The target is a bacterial four helix bundle protein.

Target sequence: MNIWKEIMFAIDEVYKITSIFPKEEKYGIAMQMRRSAVSVASNVAEGCARYGKQEKIRFFTISKSSLSELDAQIEISFRLGFIKDNEYNQMIDKLERISCMLQGLINSQKKAKLLSCANT

Starting binder: DDEEIIELIESILKIIKIILKDIAELKEAKKDNDDEDEREELKRLLKEDKGPLKNLKRFYKILKAELFGDDDDDFEELIEALLLLLELQ

Predicted complex (target, then binder):
Amino acid sequence: MNIWKEIMFAIDEVYKITSIFPKEEKYGIAMQMRRSAVSVASNVAEGCARYGKQEKIRFFTISKSSLSELDAQIEISFRLGFIKDNEYNQMIDKLERISCMLQGLINSQKKAKLLSCANT
Amino acid sequence: DDEEIIELIESILKIIKIILKDIAELKEAKKDNDDEDEREELKRLLKEDKGPLKNLKRFYKILKAELFGDDDDDFEELIEALLLLLELQ
Repeated sequence: MNIWKEIMFAIDEVYKITSIFPKEEKYGIAMQMRRSAVSVASNVAEGCARYGKQEKIRFFTISKSSLSELDAQIEISFRLGFIKDNEYNQMIDKLERISCMLQGLINSQKKAKLLSCANT
Repeated sequence: DDEEIIELIESILKIIKIILKDIAELKEAKKDNDDEDEREELKRLLKEDKGPLKNLKRFYKILKAELFGDDDDDFEELIEALLLLLELQ
């Protein structure tokens, strides 16, 4: 499972879904959703680029927070009638997969941090 | 594996392109907007978009250096980053 590919698919879908939102939301919730989706990717990339496991974990955690924001924004948009049932269900399933992958990424870095600190 | 690095680079460039398009749209909306509260919100969104763009450009630069063999002592961090992204497949 490639977390980066899943995040890229989620970004593509968010842009597709939000492109048909009411014009009033173009710079409202539609923009917020797109920003949140991109933030998930950029913080994963930053975590990968950072030196040190603690910094990696910090940015992966920020990415997970951005994913939680996106999840809430999708829920709001669905309740407002901007997202169809099938798109909503598919998106929620995708976000849950990404969330599990992010947690796995964080946990793997905690394990590597302990091994790095096992300099005894 | 150069092919996986190339695919990662391509996807990063795609996201950068998306962010640049959003920035252009926000700038256009700000110029045409007489509502001062809305203009200020658009300014805030533009400022917030610059962080992710900077982060992705930096990661792209690191991956590009790895692919084309720039002599950089950061190669261990780059390899670790690539392995992390690839191992979560």

All structures and binding outcomes here are computed predictions, not measurements.

## Variant 1: K14P and E77F

Lys14, in binder helix 1, lies against the target's Met8 and forms a salt bridge with its Asp12. Glu77, in helix 3, has no consistent target contact. The K14P/E77F variant is predicted to perform worse than the starting design, which remains the current lead. No reliable bound arrangement emerges. Proline could disrupt the helix as well as remove the salt bridge, but neither swap is tested alone.

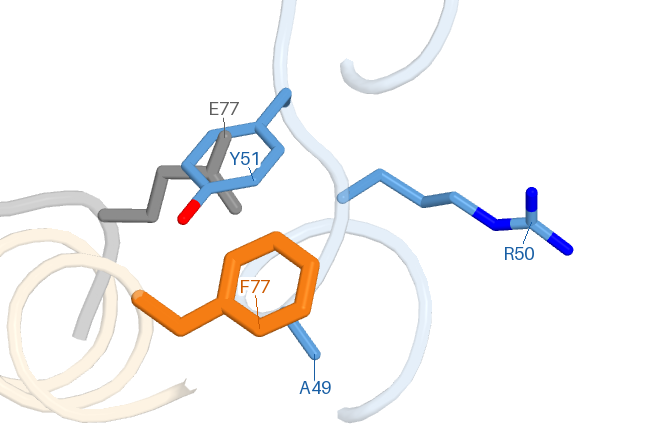
E77F near the target's Ala49, Arg50 and Tyr51, with the old side chain gray, the new one orange and target residues blue. Dashes in these pictures mark polar contacts in a single prediction; a bond that most other predictions lack is treated as absent in the text.

## Variant 2: I18L

Ile18, in binder helix 1, rests on the target's Tyr15. Predicted binding moves neither up nor down with I18L, and the lead stands. Leucine keeps that contact, while binder Leu8 picks up target Met1 and binder Ile15 picks up target Val38. Either hydrophobic shape seems to suit the tyrosine ring.

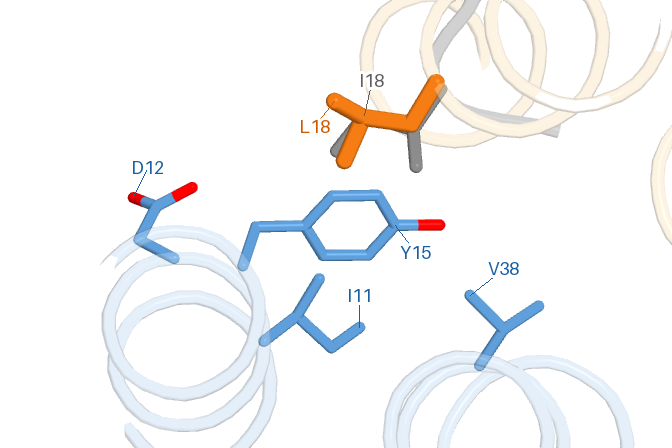
I18L with the target's Ile11, Asp12, Tyr15 and Val38.

## Variant 3: R58D

Arg58, in binder helix 2, forms a salt bridge with the target's Glu46 but also sits near its like-charged Arg50. For R58D, predicted binding is steady, so Arg58 stays. Aspartate loses the bridge and puts a negative charge beside Glu46. With both charges present on this target patch, reversing the binder's charge may just trade one repulsion for another.

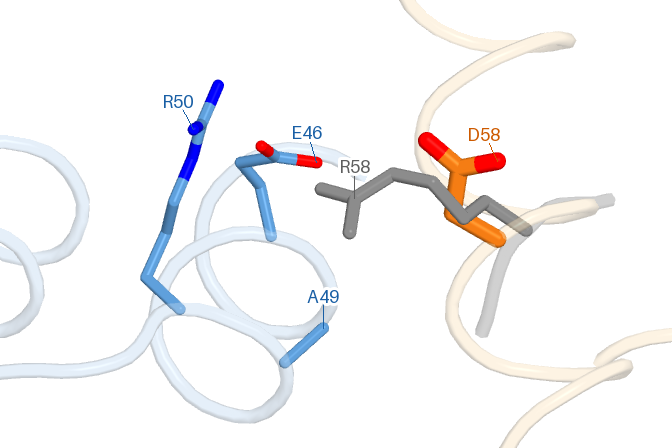
R58D with the target's Glu46, Ala49 and Arg50.

## Variant 4: L8T and P52R

Leu8, in binder helix 1, contacts the target's Trp4, and Pro52, in helix 2, only grazes its Val38 and Ser42. The L8T/P52R variant is predicted to outperform the current lead and replaces it.

Thr8 still meets Trp4. Arg52 lies against target Arg35 and Ser42, despite sharing the former's charge. Binder Asn55 gains a hydrogen bond to Ser42, while binder Leu26 and Leu42 lose target Tyr27. Replacing proline may steady helix 2 and fill more of the interface, though the gain belongs to the pair of swaps.

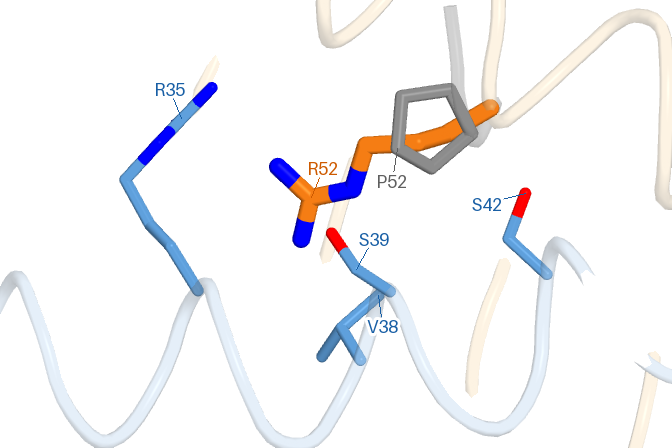
P52R with the target's Arg35, Val38, Ser39 and Ser42.

## Variant 5: L26I

Leu26, in binder helix 1, now only brushes the target's Arg35. Computed binding shows no clear shift with L26I, and the swap is dropped. Isoleucine makes the same marginal contact, so this similar side chain probably changes little.

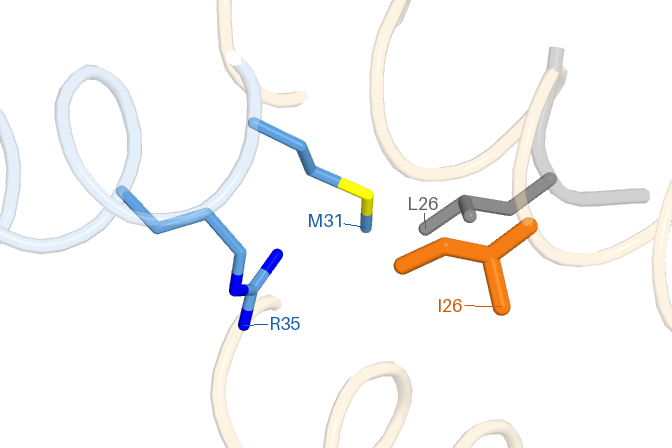
L26I with the target's Met31 and Arg35.

## Variant 6: L45T

Leu45, in binder helix 2, nestles against the target's Met31 and Arg35, with a backbone hydrogen bond to the latter. For L45T, predicted binding is far lower, and Leu45 stays. The model cannot place the binder with confidence. Threonine is shorter, more polar and less suited to helices, so it likely fails to cover the methionine and the arginine's hydrocarbon stem.

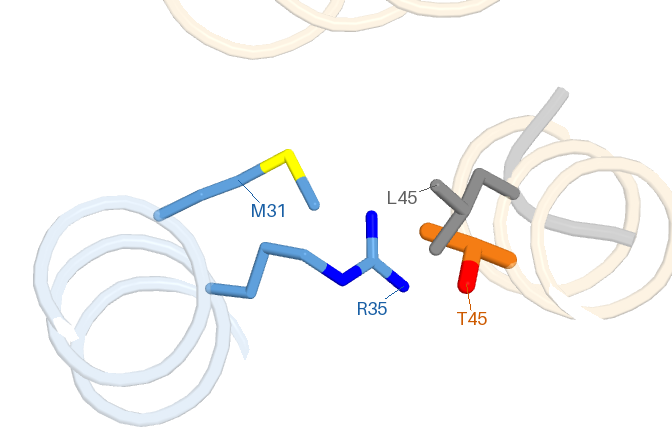
L45T with the target's Met31 and Arg35.

## Variant 7: L26K

This swap puts lysine at binder Leu26, which has only a glancing contact with the target's Arg35. The L26K variant is predicted to perform worse than the current lead and is set aside. Its docking is uncertain, and so light an original contact does not explain the loss. Since isoleucine is tolerated, the position may need hydrophobic character, or may disfavor a positive charge near Arg35.

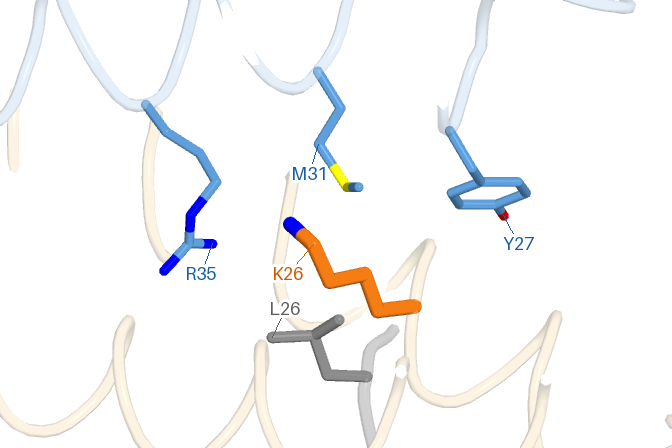
L26K with the target's Tyr27, Met31 and Arg35.

## Variant 8: N55S

Asn55, in binder helix 2, hydrogen-bonds to the target's Ser42 and touches its Glu46. Predicted binding rises sharply with N55S, which becomes the current lead. Serine contacts both residues, its hydrogen bond goes to Glu46, and the binder shifts on the target. A smaller side chain may let the helices settle together, with a hydroxyl well suited to the carboxylate.

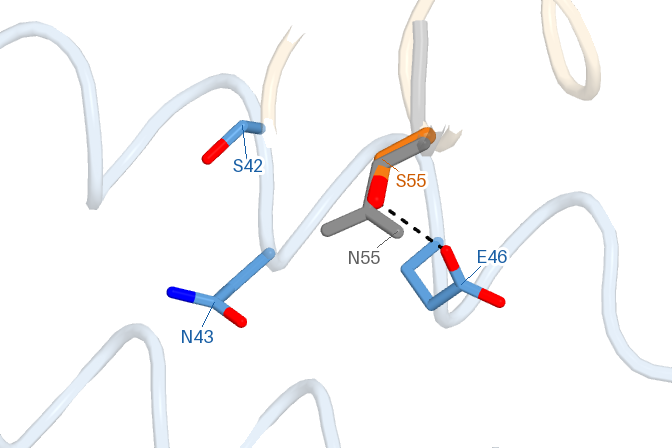
N55S with the target's Ser42, Asn43 and Glu46.

## Variant 9: F59V

Phe59, in binder helix 2, sits against the target's Trp4, Ala45 and Cys48. For F59V, predicted binding is much lower, so the phenylalanine is kept.

Valine touches Ala45, Glu46 and Ala49 but misses Trp4 and Cys48, and the binder moves. Its Glu7 loses a salt bridge to target Lys5, its Ser11 loses a hydrogen bond to Trp4, and its Ile12 leaves that ring. New contacts from binder Ala29 to target Tyr27 and binder Leu56 to target Ser42 do not compensate. The large ring probably anchors an arrangement that also holds helix 1 in place.

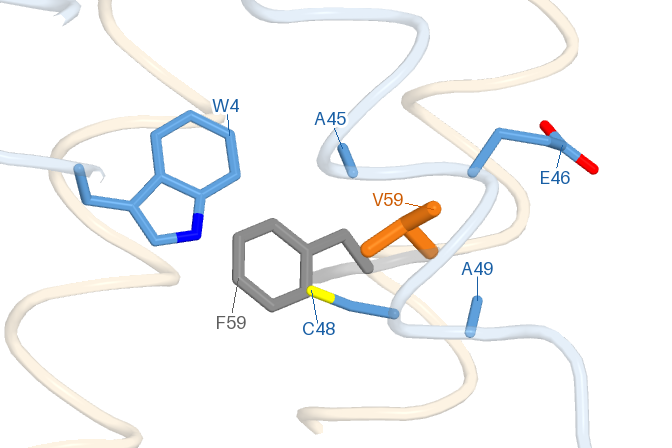
F59V with the target's Trp4, Ala45, Glu46, Cys48 and Ala49.

## Variant 10: R52F

Binder Arg52 now lies along the target's Arg35, Val38 and Ser42, hydrogen-bonding to Ser39 and the Arg35 backbone. The R52F variant is predicted to perform on par with the current lead, which stands. Phenylalanine covers Val38, Ser39 and Ser42, shedding both the hydrogen bonds and the like-charge pairing with Arg35. These effects may cancel, suggesting that bulk matters more here than charge.

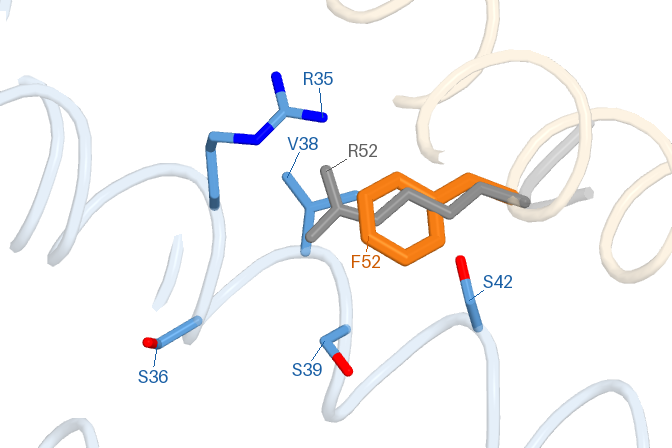
R52F with the target's Arg35, Ser36, Val38, Ser39 and Ser42.

## Variant 11: D49E and I62V

In binder helix 2, Asp49 forms a salt bridge with the target's Arg35, and Ile62 rests on its Ala49. Predicted binding falls steeply with D49E and I62V together, and neither is kept. No dependable docking results. The longer acid might misplace the bridge, or the shorter valine might leave a gap, but their effects cannot be separated.

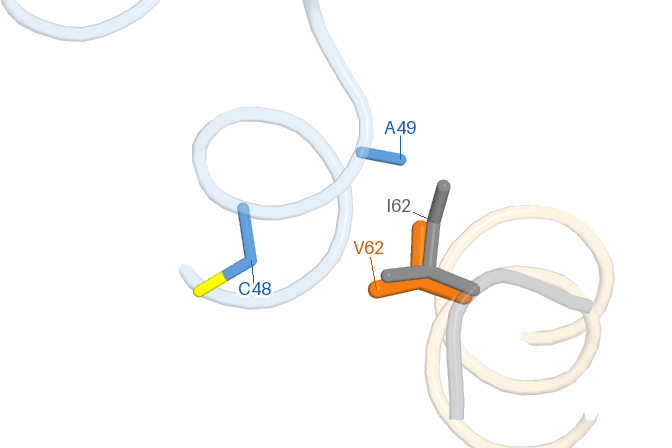
I62V with the target's Cys48 and Ala49.

## Variant 12: R44Q and L45M

In binder helix 2, Arg44 has no lasting target contact, while Leu45 meets the target's Arg35 through packing and a backbone hydrogen bond. For R44Q with L45M, predicted binding is lower, and the lead is unchanged. Gln44 stays clear of the target, and Met45 keeps the Arg35 interactions and adds Met31. Binder Leu56 gains target Trp4, while binder Arg52 loses target Val38. These contacts offer no clear reason for the decline.

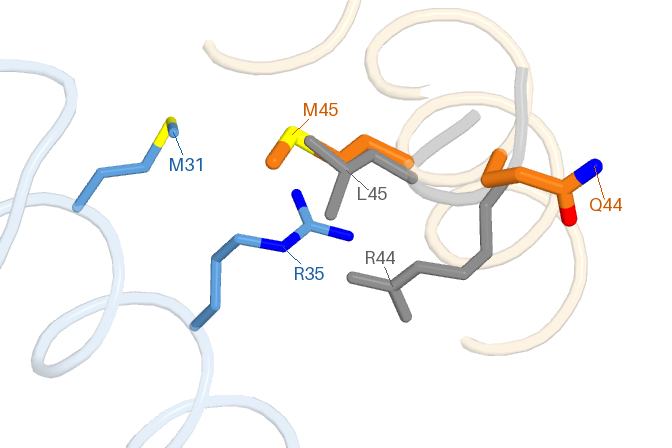
L45M and R44Q with the target's Met31 and Arg35.

## Variant 13: S11I

Ser11, in binder helix 1, hydrogen-bonds to the target's Trp4 and touches its Met8. The S11I variant is predicted to perform better than the current lead and takes its place.

Isoleucine lies against Trp4, Lys5 and Met8. Binder Ile15 gains target Ile11 and Ala41, and binder Leu56 gains target Ala45. The binder's Lys14 loses its bridge to target Asp12, and its Arg52 loses target Val38. Burying more of this hydrophobic patch appears to outweigh the lost polar bonds.

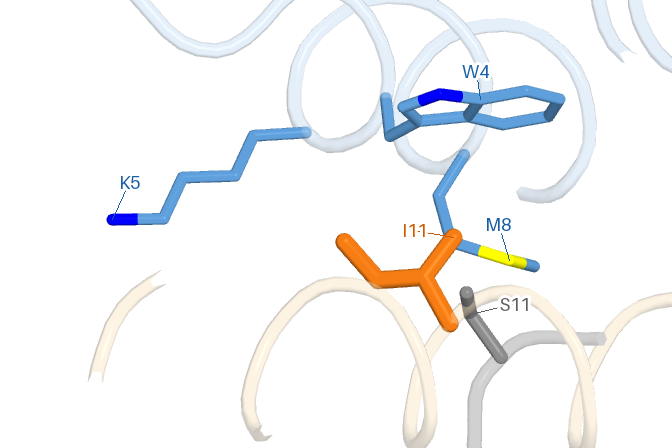
S11I with the target's Trp4, Lys5 and Met8.

## Variant 14: L84E

Leu84, in binder helix 3, makes no regular contact with the target. Predicted binding stays level with L84E, which is not adopted. Glutamate also stays away from the target, probably too far for its charge to matter.

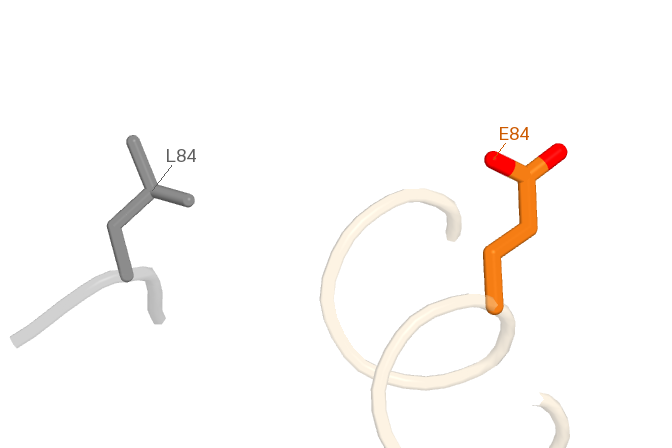
L84E, with the old binder laid onto the new pose and no target residue near enough to draw.

## Variant 15: L45M

Binder Leu45 contacts the target's Met31 and Arg35 and keeps its backbone hydrogen bond to Arg35. For L45M alone, predicted binding is steady, so leucine remains. Methionine preserves these interactions, while binder Arg52 trades its hydrogen bond to target Ser39 for simple packing. A long nonpolar side chain seems sufficient here, unlike threonine. This casts suspicion on R44Q in variant 12, although the lead has since changed.

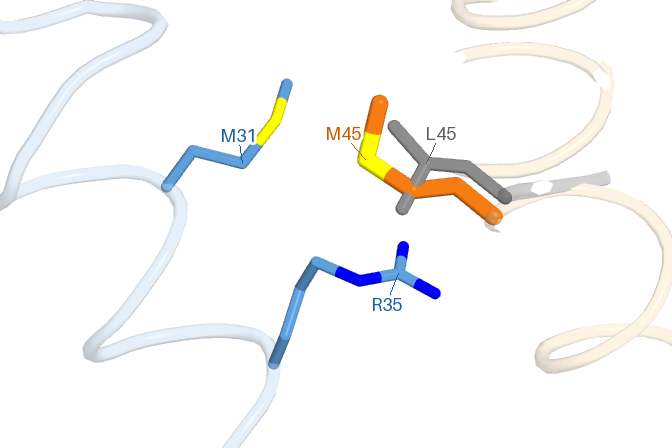
L45M with the target's Met31 and Arg35.

## Variant 16: T8K

Thr8, in binder helix 1, touches the target's Trp4. The T8K variant is predicted to match the current lead, and Thr8 stays. Lysine also reaches Trp4, and binder Glu7 adds packing against target Lys5. Leucine, threonine and lysine all make the tryptophan contact, suggesting a permissive position.

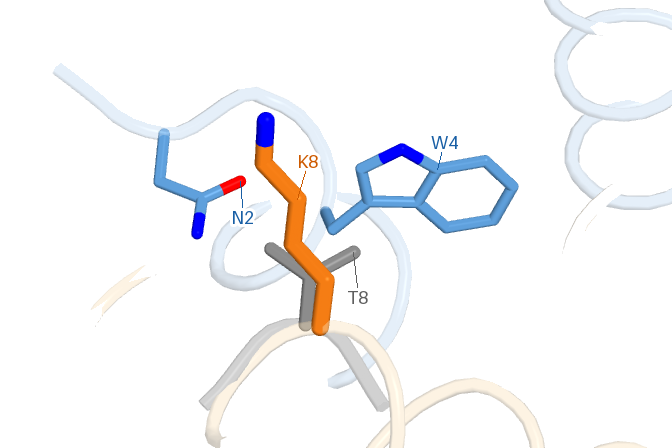
T8K with the target's Asn2 and Trp4.

## Variant 17: I15D and D49E

Ile15, in binder helix 1, sits among the target's Trp4, Met8, Ile11 and Ala41, while binder Asp49 pairs with its Arg35. Predicted binding drops heavily with I15D and D49E, and both are discarded. The binder has no trustworthy placement. Burying a charge in that nonpolar pocket is a likely cost. However, D49E also appears in the steep loss of variant 11, so either swap could be responsible.

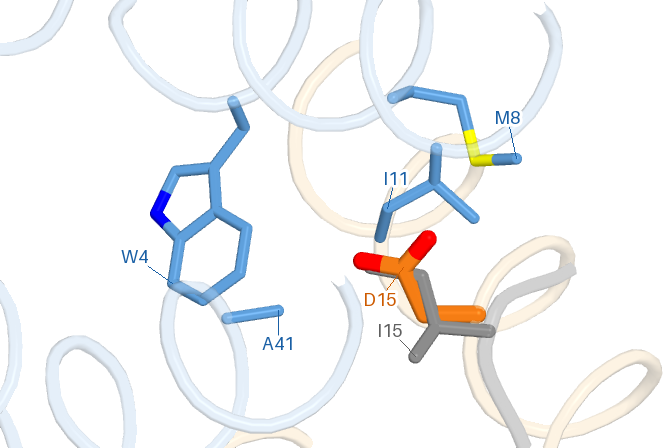
I15D, with the variant laid onto the earlier design's pose, beside the target's Trp4, Met8, Ile11 and Ala41.

## Variant 18: I18L

Binder Ile18 still rests on the target's Tyr15, now in a lead that has changed since variant 2. For I18L, predicted binding is again steady, and Ile18 is retained. Leucine keeps the contact, supporting the view that the two are interchangeable here.

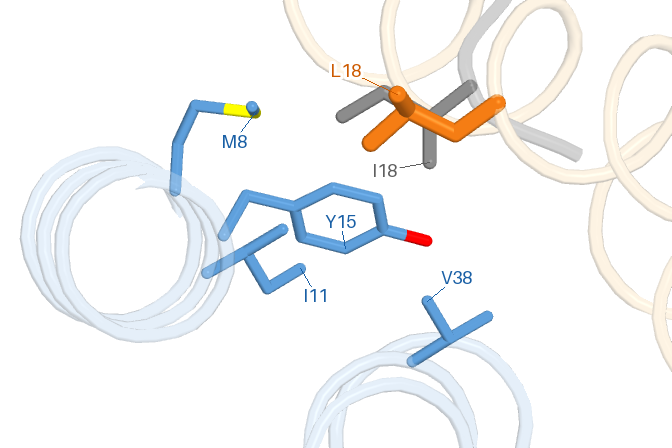
I18L with the target's Met8, Ile11, Tyr15 and Val38.

## The resulting design

The best design is variant 13, carrying L8T, S11I, P52R and N55S. It has a confidently modelled interface and is predicted to bind far better than the start.

Final sequence: DDEEIIETIEIILKIIKIILKDIAELKEAKKDNDDEDEREELKRLLKEDKGRLKSLKRFYKILKAELFGDDDDDFEELIEALLLLLELQ

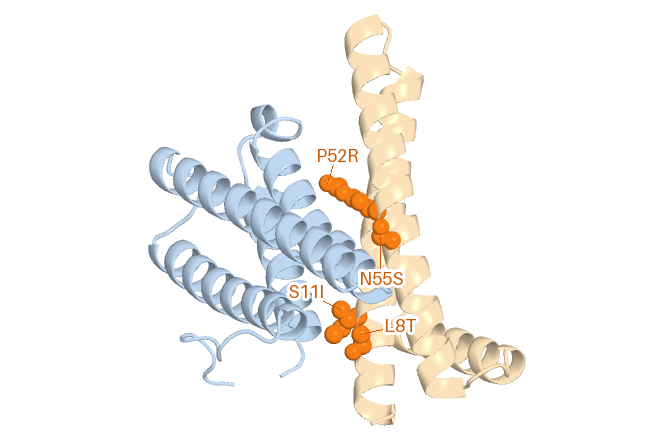
The whole final complex, with the target pale blue, the binder pale orange and side chains that differ from the start as orange spheres.

## What this target wants

The predictions favor hydrophobic cover around the target's Trp4 and Met8, supplied by binder Ile11, Ile12 and Ile15. Binder Phe59 joins that patch to target Ala45 and Cys48 and is best kept large. Binder position 18 takes isoleucine or leucine against target Tyr15, and position 8 appears flexible.

Along binder helix 2, the models favor leucine or methionine at 45 against target Met31 and Arg35, with Glu48 and Asp49 pairing with that arginine. Position 52 accepts a large side chain, arginine or phenylalanine. At 55, the small hydroxyl of serine is strongly preferred to asparagine beside target Ser42 and Glu46, while either charge serves at 58.

The predictions argue against shrinking binder Leu45 or Phe59 and against lysine at 26. Proline at 14, aspartate at 15, glutamine at 44, glutamate at 49, valine at 62 and phenylalanine at 77 also call for caution, though each appears only in paired swaps that are predicted to weaken binding.